Q: What are the starting molecules, and how do they sit together?
The target is a STAS/SEC14 domain-containing protein from Cytophagales: MPVTTINYRNKDIVLVDYTQCKTKEEMIDTIRLTAQVFKATPGKILTLSDFTGTFGSKEFMDESKKLSVEIFRAKTEKAAVIGITGVKKVLLKSFNAFSINKIPFETKEEALEYLVAE
The binder is a nanobody, numbered sequentially along its chain: EVQLVESGGGLVQPGGSLRLSCAASGRISSNNVMGWYRQAPGKGRELVAGIDAGSGFTGYADSVKGRFTISRDNAKNTLYLQMNSLRPEDTAVYYCAFEQPDESNENNKEKEYWGQGTLVTVSS

The predicted pose of the binder on its target:
């Protein structure tokens, strides 16, 4: 399953794995599933998304903007991303303006530590 | 393989404009990201602007927002950087960068390509 919940240092974290998506439709299905998990989860959420090897599409961007307004902005306490390299770093900054602020990290471990920090 | 050819650099006075071009050729995936870096003398390389081929989404470093515009001709696989209101601190070698999925695609690897650079000098 591309969206799972783990417990890390007694805090639940929603992991969103885009790395196996081969099409824009799979990317969209994954963010929609993430939104469903957010809606079903009480309280505010810590989330980590892995974008390793992914590339954008207008359709994914539009869906992400929609779901951020409808669900993610109200439900997210902290968000982290991994797999953002090179030129994509400047794109992430612009993307955050239309969605939620996602902090990039080089490793999953660094991202998890950020998410659980007070 | 992808090859990148930059052009459009030169000497310009403060307040002037230049348009940089980067033509990409070879085996190009529809899924790619292109961008511009620059390196001033004695300084590290700085990411300037980027554009994603699939979404058309763009991003800019704070130092160039409002002055520089990145664009792309998808039919020609050519990246442009329109640089307006140039300042002496914009003096640098500008490099085109290109990223796409590796042909093997076994580990979600991306392959990165670089141009040789084009010099922009902003001076009175």

A: All structures and binding effects here are computed, not measured. The binder's CDR2 and framework lie against the target's helical stretch from V87 to F98, while CDR1 and CDR3 meet the loop bearing target F55. Binder D62 and E110 form salt bridges with target K93 and K88, respectively.

Q: If S55W and E110D were made, would binding suffer?

A: Yes, the prediction is far worse, with no reliable pose. In the starting design, CDR2's S55 rests against target S57, and CDR3's E110 reaches target G53, F55 and K88. Tryptophan adds bulk and aspartate shortens the reach, but their effects cannot be separated.

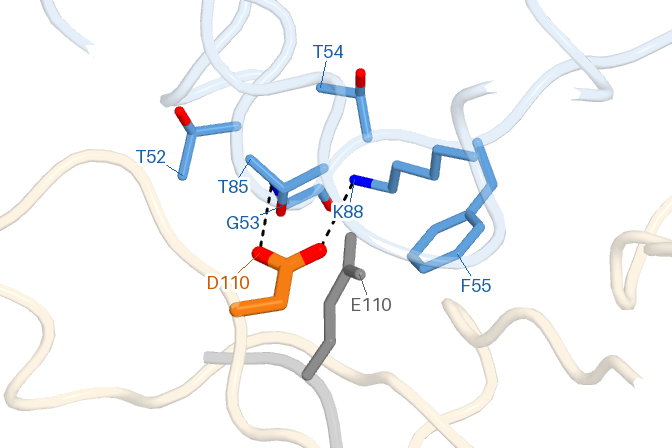
E110D is shown near target F55 and K88, with the old side chain gray, the new one orange and target residues blue. In every panel, a dashed line is a polar contact in that particular model; the discussion ignores those that don't recur across predictions.

Q: Is E99Q with N108P bad news for binding?

A: No, it is predicted to be good news, and this becomes the running best. In CDR3, Q99 keeps the hydrogen bond to target V87's backbone, adds bonds to T85 and packs against G86 and V87. Its amide can donate hydrogen bonds as well as accept them, which may suit this loop. P108 gives up the bond to target T19's backbone, though it may stiffen CDR3. Both substitutions carry forward.

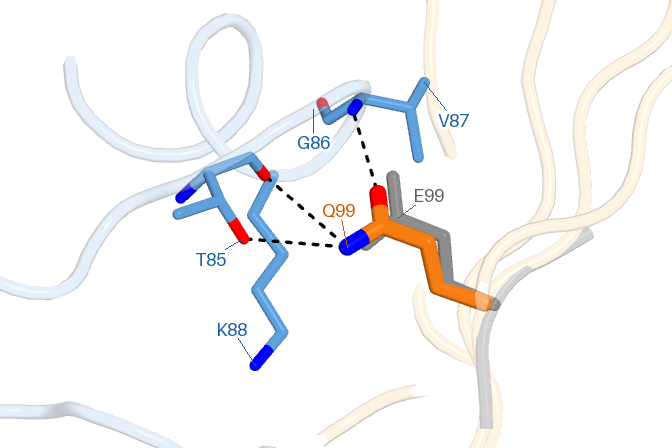
E99Q is shown with target T85, G86 and V87.

Q: Are N31W, V33Q, G35W and G50D together harmful or helpful?

A: Very harmful, apparently: no dependable pose is predicted. In CDR1, N31 normally meets target F55, and V33 meets F55, V87, K88 and L91. Binder G35 and G50 just graze V87. Bulk and polarity may both be unwelcome against this largely hydrophobic surface.

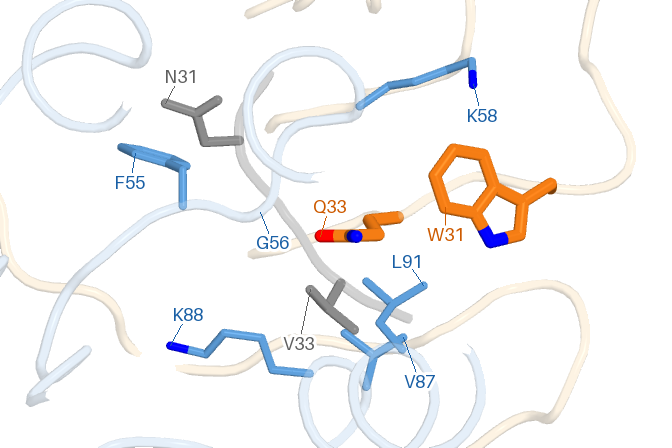
V33Q and N31W are shown near target F55, V87 and L91.

Q: Do S55H and G59H strengthen binding?

A: No, predicted binding gets much weaker. The pose shifts, and binder residue 55 leaves target S57 for F98. CDR2's G59 lies close to target V90, L91 and S94, so a histidine there may push the partners out of register.

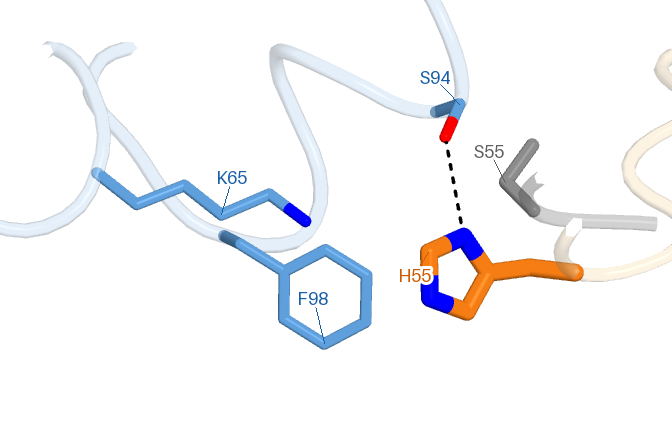
S55H is shown near target S94 and F98, with the old binder laid onto the new pose.

Q: Would binding suffer with V33T, G50D, S55I and Q100N?

A: Yes, severely in the prediction, which finds no trustworthy pose. V33T and G50D bring polar groups toward target V87 and L91, where shedding water could be costly. S55I enlarges the side chain by target S57, and Q100N shortens one that brushes F55. No single cause is isolated.

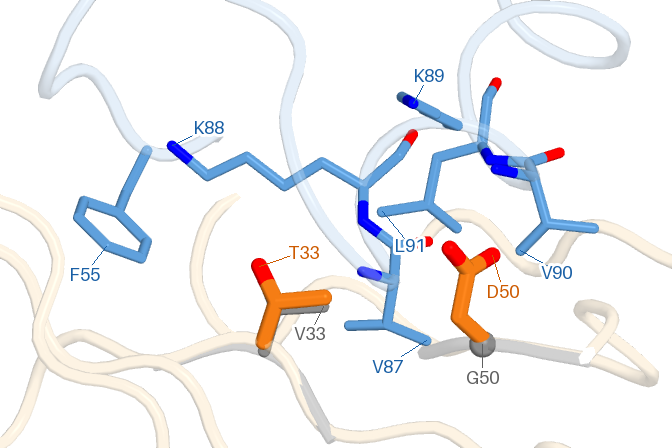
V33T and G50D are shown near target V87, V90 and L91, with the variant laid onto the earlier pose.

Q: Are E103R, E106P, N107Y and E110D bad news?

A: No, predicted binding improves, and all four enter the running best. CDR3 positions 103, 106 and 107 previously had no steady contact. Now R103 hydrogen-bonds to target G53's backbone, and P106's backbone bonds to target Q20. Y107 packs against target T19, D50 and T52 and hydrogen-bonds to the last two, a fitting role for a ring tipped with a hydroxyl. D110 retains only the salt bridge to target K88. The gain belongs to the group, though it shows that E110D can be accommodated.

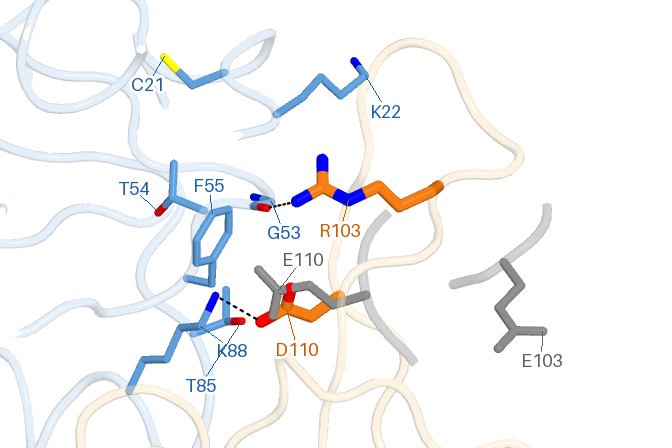
E110D and E103R are shown near target G53, F55 and K88.

Q: Is the combination N31S, V33I, D52W and E112D harmful or helpful?

A: Strongly harmful, by the prediction. Binder S31 still meets target F55, and D112 remains marginal, but I33 keeps V87 while losing K88 and L91. W52 trades CDR2's hydrogen bond to target G56's backbone for packing against F55, G56 and L91. Binder F57 also loses target F95 and F98, suggesting that the added bulk disturbs the fit nearby.

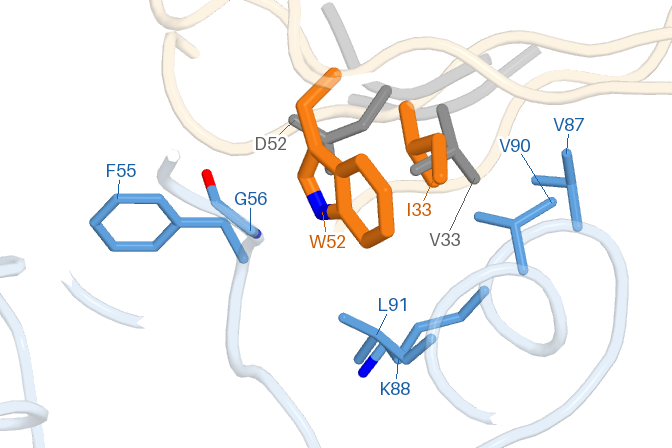
V33I and D52W are shown with target F55, G56, V87 and L91.

Q: Do G35M, S55V, F57Y and P106Y strengthen binding?

A: No, the modelled result is far worse and has no credible pose. CDR2's F57 normally nestles among target M61, L91, S94, F95 and F98, a mostly oily setting that may not suit tyrosine's hydroxyl. Crowding near target V87 or S57, or losing P106's rigidity beside Q20, could also contribute.

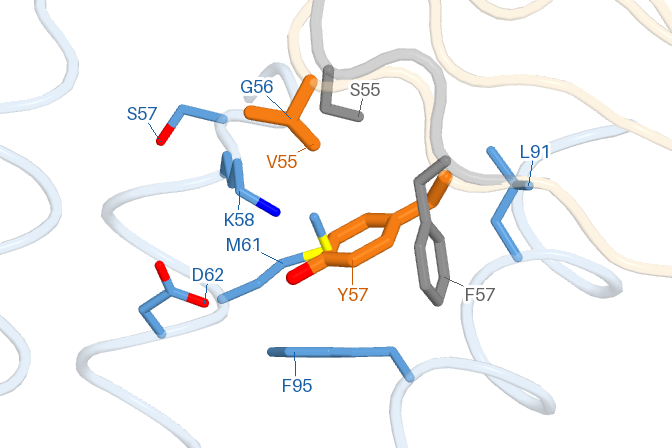
F57Y and S55V are shown near target S57, M61 and F95, with the variant laid onto the earlier pose.

Q: If I51M, P101Y, P106H and D110P were made, would binding suffer?

A: Yes, it is expected to suffer greatly, and the pose becomes uncertain. Binder I51 only skims the target, but P101 packs against target G53 and P106 bonds to Q20. Rearranging prolines may reshape CDR3, and P110 has no charge to offer target K88.

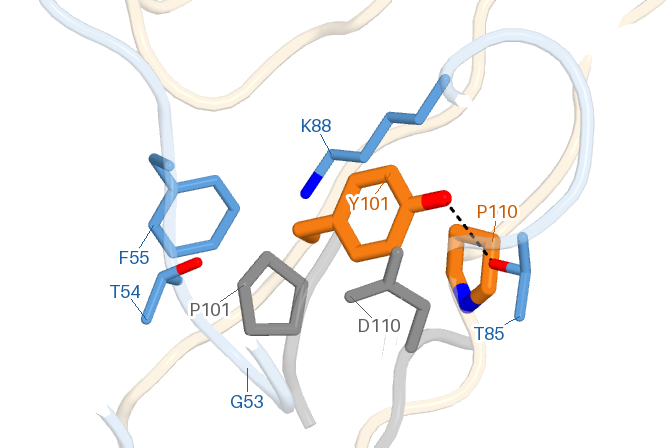
P101Y and D110P are shown near target G53 and K88.

Q: Are N31L, I51L, F57W and Q99Y bad news?

A: Yes, very bad news in the prediction. Binder L31 still meets target F55, and L51 stays peripheral. The larger W57 loses target L91 and F95, perhaps fitting less deeply than phenylalanine. Y99 packs against target F55 and V87 but forfeits glutamine's bonds to the backbone of T85 and V87.

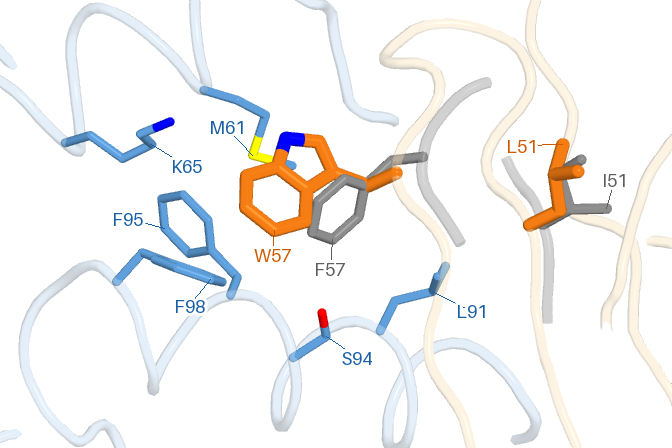
F57W and I51L are shown near target M61, L91, F95 and F98.

Q: Are S30G and N31I harmful or helpful?

A: Very harmful, according to the computation. Binder position 30 has no steady contact either way, and I31 meets target F55 as asparagine did. Elsewhere, binder F57 loses target L91 and F95, and V33 loses K88, while CDR3 gains contacts. The local contacts leave the size of the drop unexplained.

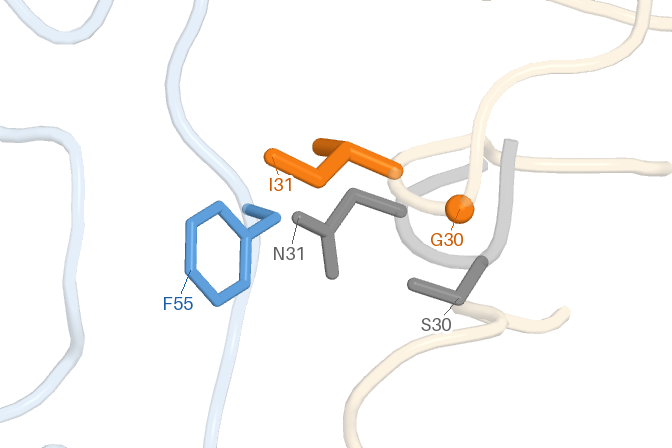
N31I and S30G are shown with target F55.

Q: Do D52G and S55Y strengthen binding?

A: No, predicted binding gets weaker. Binder G52 has no side chain to bond with target G56's backbone, and Y55 leaves target S57 to merely graze K58. Both CDR2 contacts thus disappear with little local replacement, which plausibly accounts for the decline.

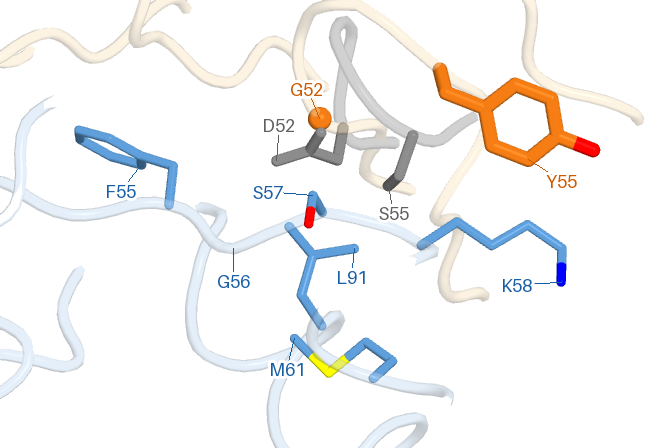
S55Y and D52G are shown near target G56, S57 and K58.

Q: Would binding suffer with N31L and Y107N?

A: Yes, it is predicted to suffer. Binder L31 keeps the contact with target F55, but N107 loses tyrosine's packing and hydrogen bonds around target T19, D50 and T52. Asparagine may be too short, although N31L could share the blame.

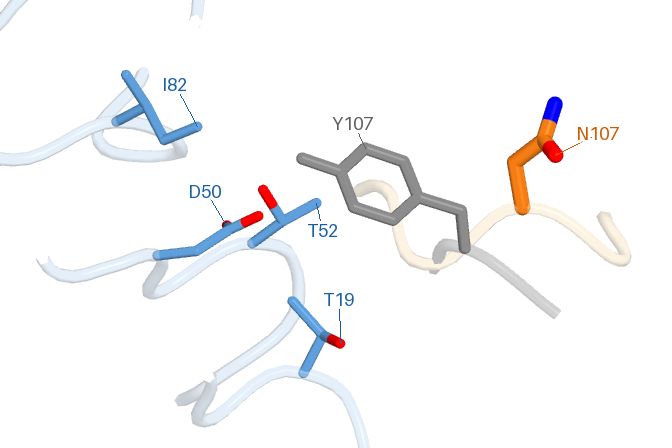
Y107N is shown with target T19, D50 and T52.

Q: Are G54D, F57I, P101L and R103N bad news?

A: Yes, the prediction is far worse, in a different pose. Binder I57 has no steady contact. L101 and N103 leave target G53 for the helix around A97, and binder D54, formerly near target G56, pairs with K93. Removing the aromatic ring and the CDR3 contacts together may release the original arrangement.

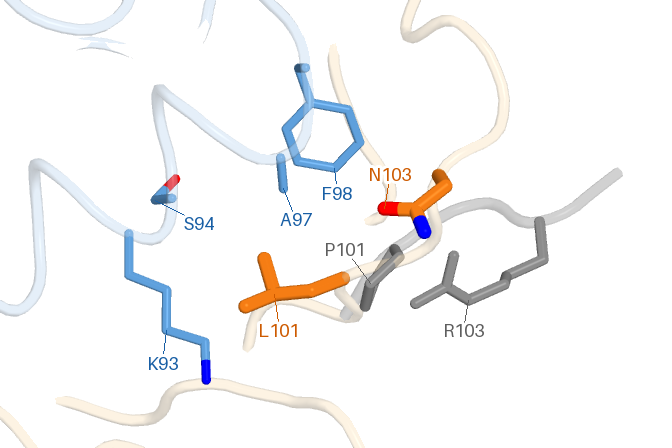
P101L and R103N are shown near target K93, A97 and F98, with the old binder laid onto the new pose.

Q: Are D52G and Y107W harmful or helpful?

A: Very harmful, the prediction says. Binder G52 again loses the bond to target G56. W107 makes no steady contact, and neighbouring P106 loses its bond to target Q20. Aromatic character alone seems insufficient here, since tryptophan has a different shape and lacks tyrosine's hydroxyl.

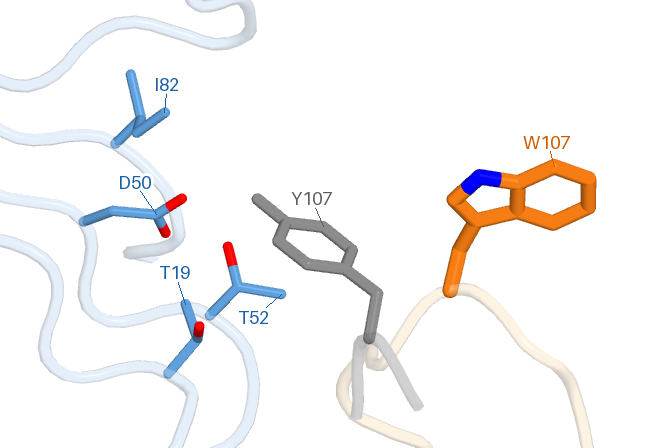
Y107W is shown with target T19, D50 and T52.

Q: Which design is best overall, and what does this target want?

A: The running best from round six combines E99Q, E103R, E106P, N107Y, N108P and E110D, and is predicted to bind far better than the start: EVQLVESGGGLVQPGGSLRLSCAASGRISSNNVMGWYRQAPGKGRELVAGIDAGSGFTGYADSVKGRFTISRDNAKNTLYLQMNSLRPEDTAVYYCAFQQPDRSNPYPKDKEYWGQGTLVTVSS

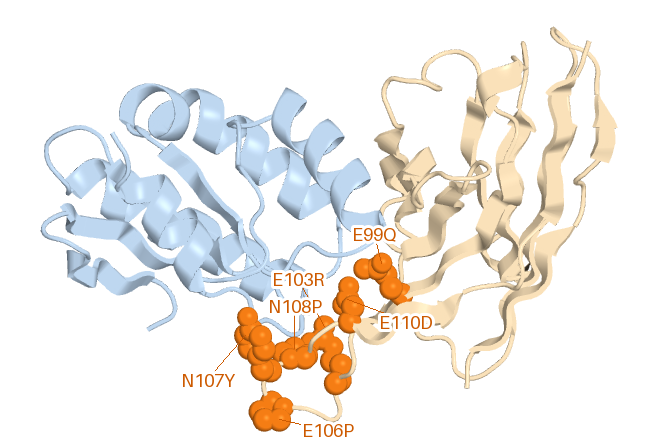
The final complex is shown with the target pale blue, the binder pale orange and the changed side chains as orange spheres.

Because substitutions came in groups, each preference is an inference. The predictions favor a hydrophobic core, with binder F57 among target M61, L91, F95 and F98, and binder V33 and L47 against V87. Around it they favor well-placed polar groups: binder D52 for target G56's backbone, Q99 for the backbone of T85 and V87, and the acidic D62 and D110 for K93 and K88. In CDR3, they favor Y107 against target D50 and T52, R103 reaching G53, and prolines at 101, 106 and 108.

They disfavor designs that enlarge binder S55 or the glycines at 35, 50 and 59, put polar groups at 33, or replace N31, D52, F57 or Y107, even where the replacement looks chemically similar.